The target was an ankyrin repeat domain-containing protein from the Peronosporaceae, possibly represented here by a single domain. The site comprised a largely hydrophobic helical surface and its flanking loops, and the binder was a nanobody. All structures and effects on binding described here were predicted by computation, not measured.

Target sequence: MKKGDVSWRSKQRAFLDAAADGNLAAVDTWLEGRDDGKGDVNATMGEGWTALQYAVAHARLAIVQRLLQESAIDLNATTM

Starting nanobody: EVQLVESGGGLVQAGGSLRLSCVASGIITDSNILAWYRQPPGNERDWVATIMRGSIAYADSVKGRFTVSRDNAKNTLYLQMNSLEPEDTATYYCWDVLLNIWGQGTLVTVSS

This is the structural model for those sequences.
């Protein structure tokens, strides 16, 4: 499955929902990748928030800590 | 050891304003991720706002009424609260996300 496909966008949505909901396993699945490559830790849906921003807004400490392990994490992300 | 201390809470009439402060015992910079939360009486903590390196996000319920700022020289995060409503009554907390430390909270009571 290629990045940019409709199915990939559904996985991006699931990743962001997992960050908001505190679902560490789903966050790990996105970050570690499967047969279609690793997910972008900084992924957003259009004008929306990153996973880190959702995790902070929902006080998901385990998710925050997991996301901060990623060297590519963008701490300067702009939000609406 | 870093500590956060909130202050500025109190009793205010609906439509009024308050400015809360969160003072850190250590140095805070633009690299810190800082947030305001509030806990209404008998309820869970609700997110209010987050500031990350010049980027600020607000909960929909406070957008346009509350403003976050920081003064790095004073190691202080501010929450300016305008047009206060009784529903804003809560204990307000600051959270340093990277250090995973919370303040003790400051109580805001908005009377009708």
């Amino acid at each position: 499955m290629k990045k940019g496909d409709v199915s990939w966008r559904s996985k991006q949505r699931a990743f962001l929902d997992a960050a908001a909901d505190g679902n560490l396993a789903a966050v790990d699945t996105w970050l570690e990748g499967r047969d279609d490559g690793k997910g972008d830790v900084n992924a957003t849906m259009g004008e929306g928030w990153t996973a880190l921003q959702y995790a902070v807004a929902h006080a998901r400490l385990a998710i925050v800590q997991r996301l901060l392990q990623e060297s590519a994490i963008d701490l300067n992300a702009t939000t609406m | 050891e870093v500590q956060l201390v909130e202050s500025g809470g109190g009793l205010v009439q609906a439509g009024g304003s308050l400015r809360l402060s969160c003072v850190a015992s250590g140095i805070i910079t633009d690299s810190n991720i800082l947030a305001w939360y509030r806990q209404p009486p008998g309820n869970e903590r609700d997110w209010v706002a987050t500031i990350m390196r010049g980027s600020i996000a607000y909960a929909d319920s406070v957008k346009g009424r509350f403003t976050v700022s920081r003064d790095n020289a004073k190691n202080t995060l501010y929450l300016q609260m305008n047009s206060l409503e009784p529903e804003d009554t809560a204990t307000y907390y600051c959270w340093d996300v990277l250090l995973n430390i919370w303040g003790q909270g400051t109580l805001v009571t908005v009377s009708s």

Residues are numbered sequentially along each chain, without an antibody numbering scheme. All substitutions were in the nanobody, and each mutant was compared with its parent, the best design up to that point.

## Mutant 1: S55H

Ser55 in CDR2 hydrogen-bonded to the target backbone at Ala77 and Thr79 and touched Thr78. With S55H, predicted binding was essentially unchanged, and the parent was kept. Histidine gave up these interactions but met target Asn76, while binder Arg53 gained Leu75, perhaps offsetting losses here and elsewhere in CDR2.

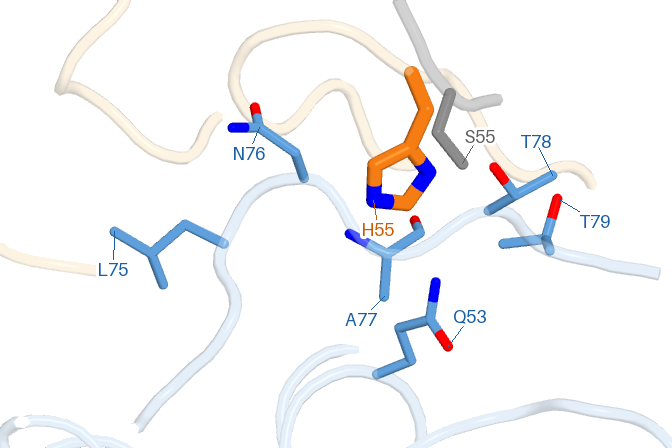
S55H near target Asn76, Ala77 and Thr79, with the old side chain gray, the new one orange and target residues blue. These views use one predicted model apiece and draw its polar contacts as dashes; the text counts only contacts that most of the models share.

## Mutant 2: A57K

A57K lengthened a CDR2 side chain that rested against target Trp49. Predicted binding was stronger, and this mutant became the parent. Lysine retained Trp49 and also reached target Gln53, its long aliphatic stem probably covering surface that alanine could not.

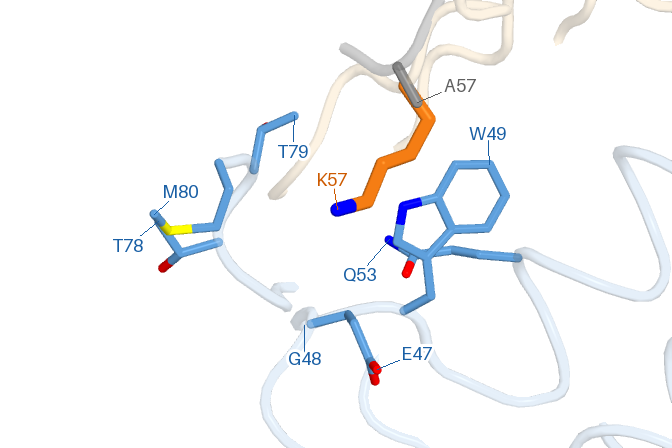
A57K with target Glu47, Gly48, Trp49 and Gln53.

## Mutant 3: N100Y

Asn100 in CDR3 lay against target Leu61. N100Y was predicted to diminish binding greatly and was discarded. The complex could not be modelled reliably, so crowding by the aromatic ring was only a possible explanation.

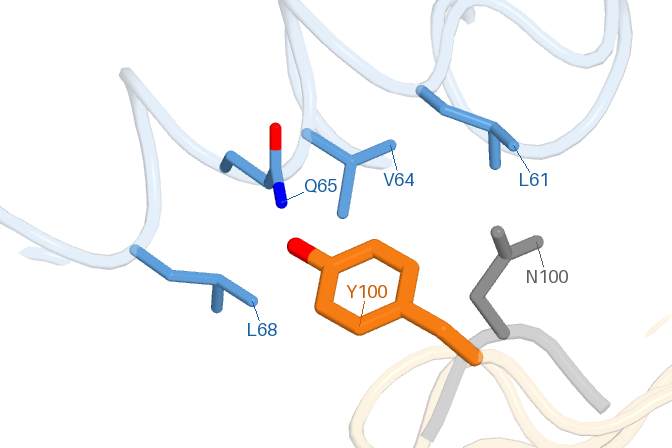
N100Y with target Leu61, Val64, Gln65 and Leu68.

## Mutant 4: Y58L

Y58L replaced a CDR2 tyrosine that only grazed target Trp49. Predicted binding stayed about level, and the parent was retained. Leucine made no consistent contact, and gains and losses elsewhere appeared to balance, suggesting a peripheral position.

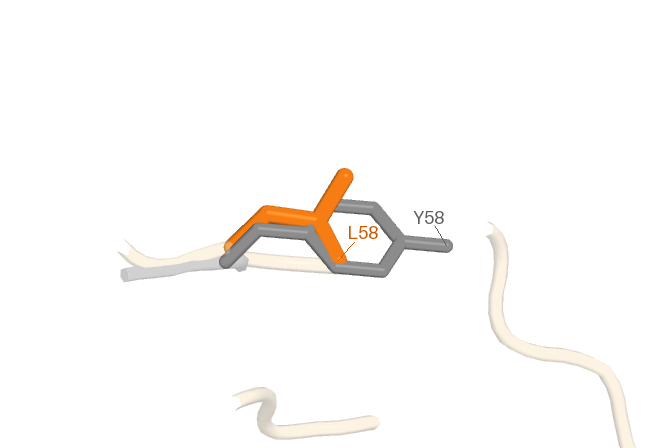
Y58L, with no target residue near enough to be drawn.

## Mutant 5: V97T

Val97 in CDR3 sat against target Val56 and Val64. V97T gave weaker predicted binding and was dropped. Threonine kept Val56 but lost Val64. Although similar in shape to valine, it exchanged a methyl for a hydroxyl, which probably suited this nonpolar patch poorly.

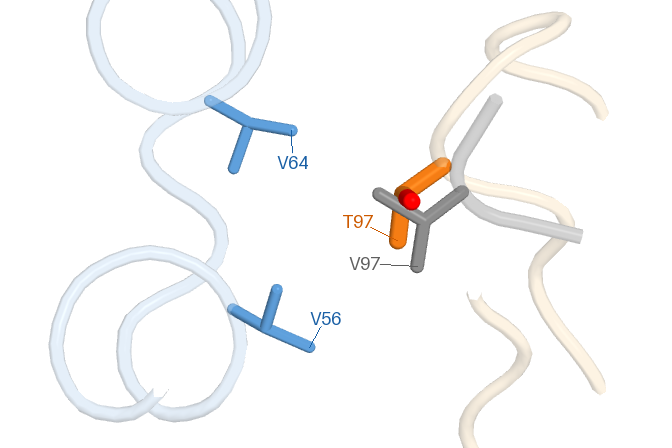
V97T with target Val56 and Val64.

## Mutant 6: S55K

In the current parent, binder Ser55 hydrogen-bonded to target Gln53. The S55K substitution was predicted to diminish binding and was not kept. No dependable arrangement of the complex emerged. Since histidine had been tolerated in the starting design, lysine's charge or the changed surroundings may have mattered more than size alone.

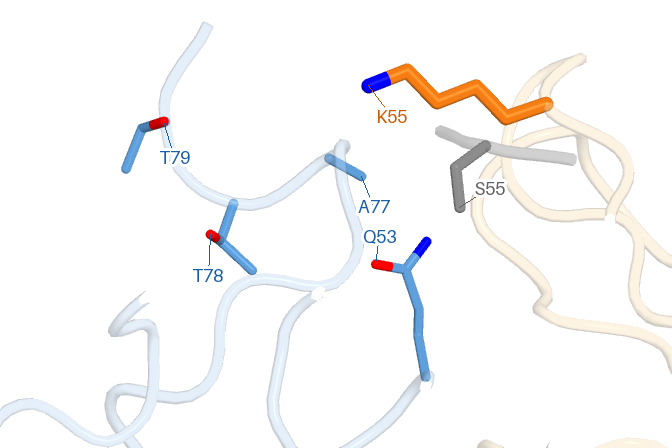
S55K with target Gln53, Ala77, Thr78 and Thr79.

## Mutant 7: R53G and K57G

R53G and K57G removed two CDR2 side chains. Arg53 by now only brushed target Leu75 and Asn76, whereas Lys57 contacted Trp49 and Gln53. Predicted binding was weaker, so the parent stood. Gly53 remained marginal, and Gly57 had no persistent partner. Loss of the lysine contacts was the likelier cause, although the substitutions were not separated.

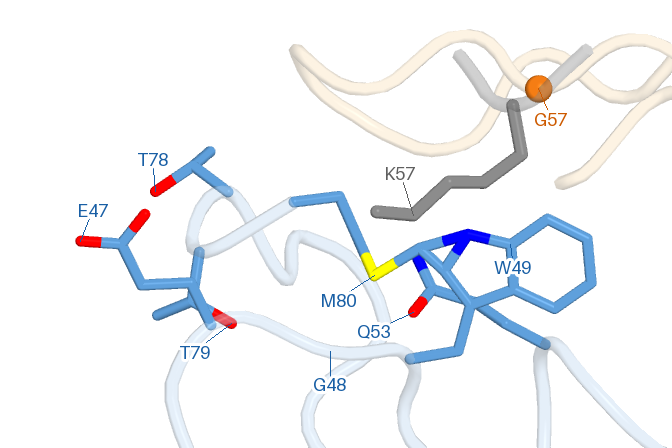
K57G with target Trp49 and Gln53.

## Mutant 8: S31T and R53G

S31T altered a CDR1 residue without a regular target partner, and R53G again removed the arginine skirting target Leu75 and Asn76. Together they were predicted to boost binding substantially, and both were carried forward. Neither new residue made a firm contact, but binder Met52 gained target Ala77. Glycine may have let CDR2 settle differently, though the contacts explained little of so large a gain and neither substitution could be credited alone.

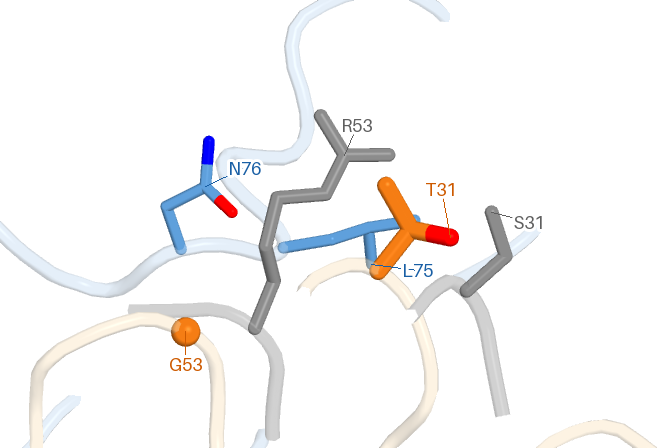
R53G and S31T with target Leu75 and Asn76.

## Mutant 9: A35L and K57Q

A35L enlarged a CDR1 residue at the fringe of target Val56, while K57Q replaced the lysine lying against Trp49 and Gln53. Predicted binding was much weaker, and neither was adopted. The modelled placement was uncertain, leaving crowding by leucine and loss of the lysine as possible causes.

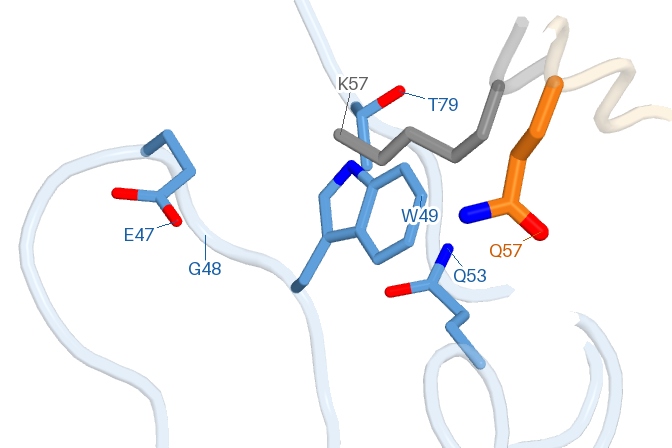
K57Q with target Glu47, Trp49 and Gln53.

## Mutant 10: G53E and N100D

G53E and N100D introduced acidic residues at Gly53, loosely adjacent to target Leu75 and Asn76, and at Asn100, which touched Leu61. The pair was predicted to diminish binding sharply and was rejected. Glu53 hydrogen-bonded to target Asn76 and Asp100 kept Leu61, but binder Met52 lost Ala77. The new bond may not have repaid a shift in CDR2 or the cost of placing charge beside hydrophobic residues.

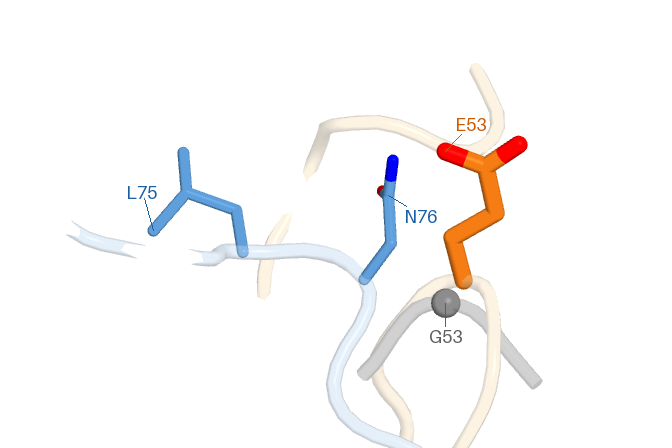
G53E with target Leu75 and Asn76.

## Mutant 11: N100F

N100F placed phenylalanine at the CDR3 position contacting target Leu61. Predicted binding was far weaker, and Asn100 was retained. The ring met target Val64 and Gln65 instead, while framework Tyr37 lost its hydrogen bonds to the target backbone at Ala57 and Ala59. The bulk probably displaced the nanobody, in keeping with the tyrosine result.

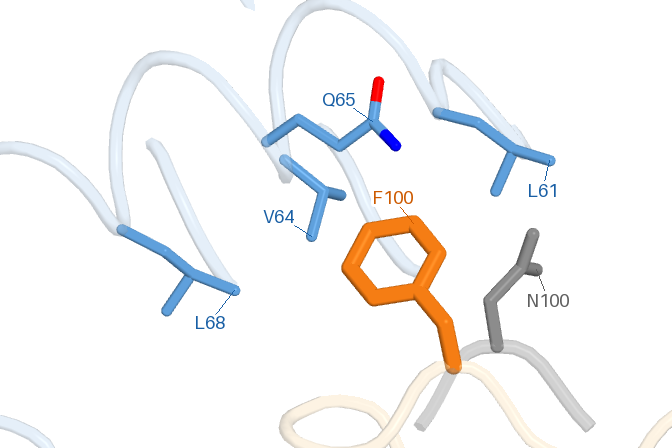
N100F with target Leu61, Val64 and Gln65.

## Mutant 12: G53F

Binder Gly53 made only glancing contact with target Leu75 and Asn76. G53F alone was predicted to diminish binding markedly and was set aside. Phenylalanine leaned on Asn76, but binder Met52 again lost target Ala77. As with glutamate, a side chain here seemed to gain a local contact at its neighbor's expense.

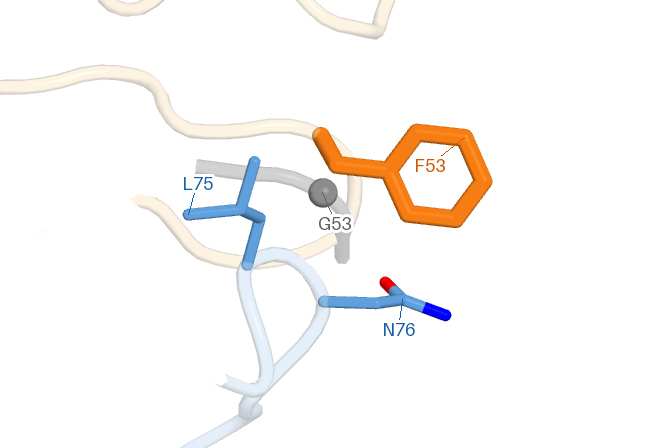
G53F with target Leu75 and Asn76.

## Mutant 13: G53L and W95Y

G53L changed the glycine near target Leu75 and Asn76, and W95Y changed the CDR3 tryptophan covering Val56 and Ala59. The mutant had much weaker predicted binding and was not pursued. Its docking was too uncertain to interpret. Bulk at position 53 was already suspect, so the cost of the smaller aromatic ring remained unknown.

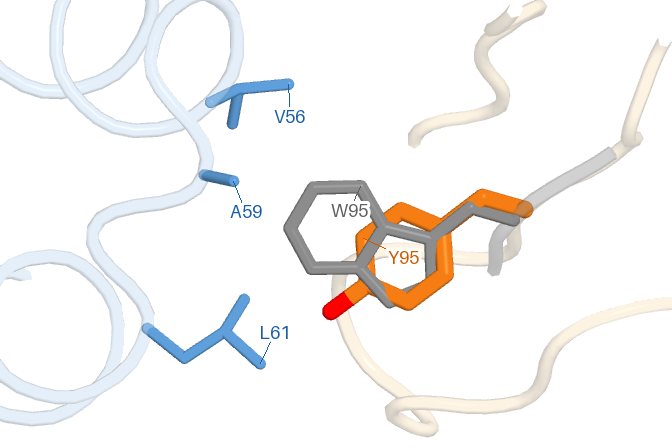
W95Y with target Val56, Ala59 and Leu61.

## Mutant 14: I33V and G54S

I33V shortened a CDR1 residue bordering target Leu52, Val56 and Leu75, and G54S added a side chain in CDR2 near Asn76. The combination was predicted to boost binding and became the parent. Both positions stayed peripheral, with Ser54 also approaching target Ala77. Binder Leu98 gained target Leu75, while Met52 lost Leu52. A subtle repacking was plausible, but could not be assigned to either substitution.

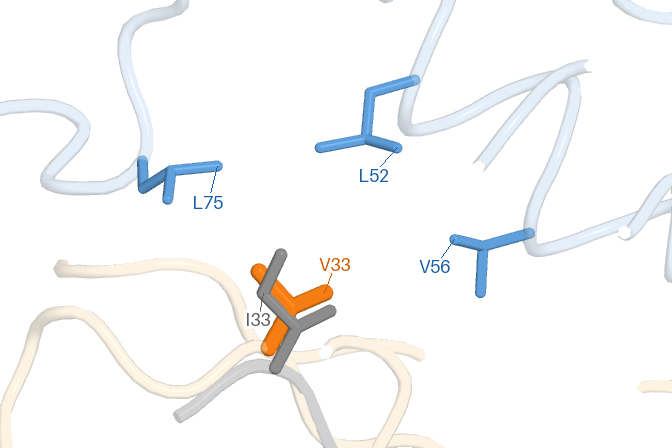
I33V with target Leu52, Val56 and Leu75.

## Mutant 15: M52G and N100H

M52G removed the CDR2 methionine spanning target Gln53 and Leu75, and N100H replaced the asparagine beside Leu61. Predicted binding was considerably weaker, and both were discarded. No trustworthy model of the complex was obtained. Either the lost methionine packing or another ring at position 100 could have been responsible.

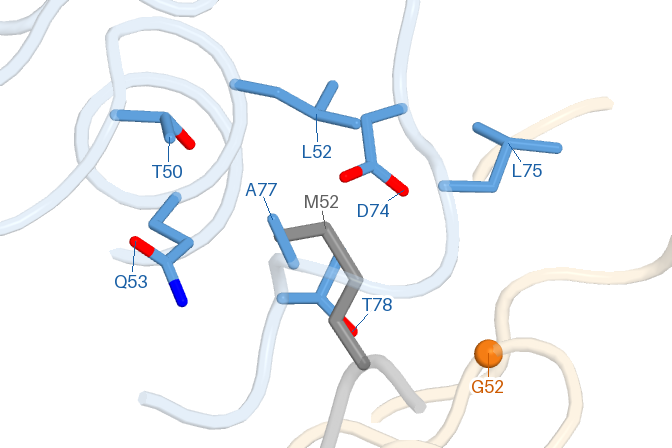
M52G with target Leu52, Gln53, Leu75 and Ala77.

## Mutant 16: V97L

V97L enlarged the CDR3 valine seated against target Val56 and Val64. It was predicted to diminish binding strongly, so valine stayed. Leucine kept both partners and added target Leu52, yet binder Tyr37 lost its backbone hydrogen bonds to Ala57 and Ala59, as it had with N100F. Together with V97T, this suggested a requirement for both nonpolar character and compact shape.

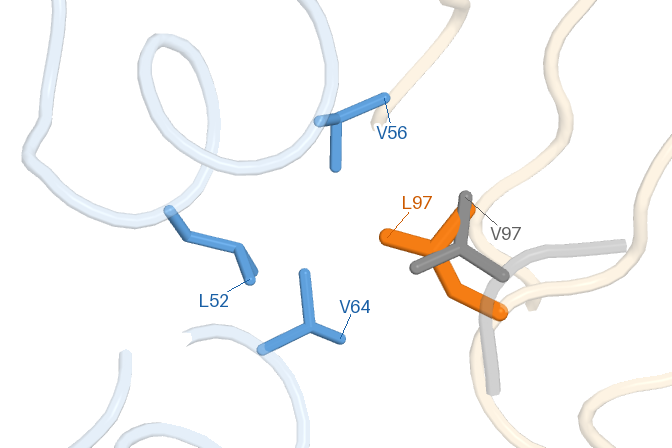
V97L with target Leu52, Val56 and Val64.

## Mutant 17: T31K

Thr31 in CDR1 lightly touched target Leu75 and Asn76. For T31K, predicted binding was weaker, and the parent was unchanged. Lysine contacted Asn76, and binder Gly53 and Lys57 gained hydrogen bonds to the target backbone at Leu75 and Glu47, respectively. These added contacts did not explain the decline.

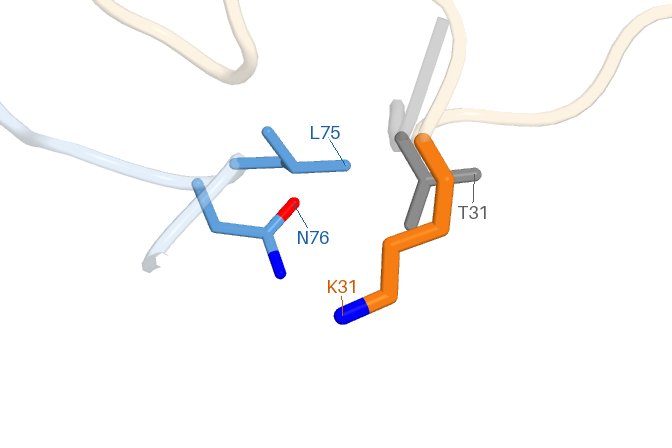
T31K with target Leu75 and Asn76.

## Mutant 18: T50I and G53D

T50I and G53D changed CDR2 at Thr50, which abutted target Val56, and at Gly53, close to Leu75 and Asn76. Much weaker predicted binding followed, and neither was retained. The nanobody could not be positioned with confidence. Aspartate fitted the pattern of unfavorable replacements for Gly53, leaving the effect of isoleucine unresolved.

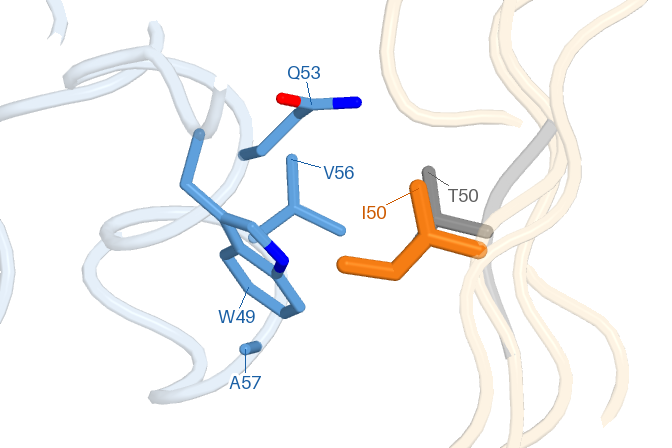
T50I with target Trp49, Gln53, Val56 and Ala57.

## Final design and requirements of the site

The best design was mutant 14, carrying S31T, I33V, R53G, G54S and A57K. Its predicted binding was much stronger than that of the starting nanobody, and its interface was modelled with confidence.

Final nanobody: EVQLVESGGGLVQAGGSLRLSCVASGIITDTNVLAWYRQPPGNERDWVATIMGSSIKYADSVKGRFTVSRDNAKNTLYLQMNSLEPEDTATYYCWDVLLNIWGQGTLVTVSS

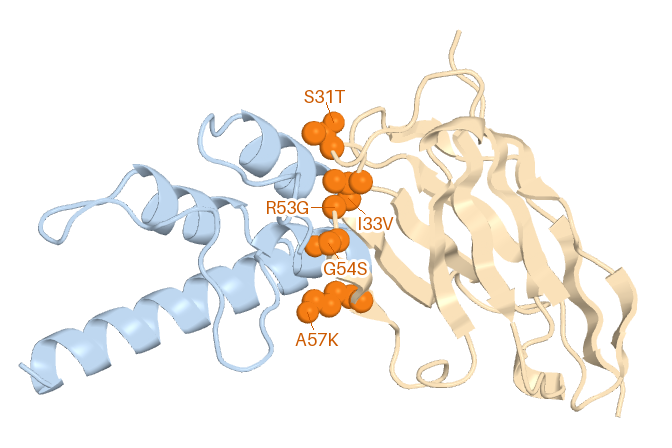
The final complex, with the target pale blue, the nanobody pale orange and side chains differing from the start as orange spheres.

The predictions favored close packing around target Val56, supplied by binder Thr50, Trp95 and a compact, nonpolar Val97 that also reached Val64. Binder Leu98 covered target Leu68 and Leu75, and the small, neutral Asn100 met Leu61. In the framework, Tyr37 hydrogen-bonded to the target backbone at Val56, Ala57 and Ala59, while Trp47 lay against Trp49 and Ala57. Of these binder positions, only 97 and 100 were varied alone.

In CDR2, the models favored a long side chain at position 57, where lysine contacted target Trp49 and Gln53 and hydrogen-bonded to the Gly48 backbone. Binder Met52 bridged target Gln53 and Leu75, Ser55 hydrogen-bonded to Gln53, and glycine was preferred at position 53.

The predictions disfavored aromatic rings at binder position 100, a polar or larger residue at 97, bulk at 53, and lysine at 31 or 55. Acidic residues at 53 and 100 also fared poorly, though only in double mutants. Added contacts did not improve predicted binding when they came at the cost of the Tyr37 hydrogen bonds.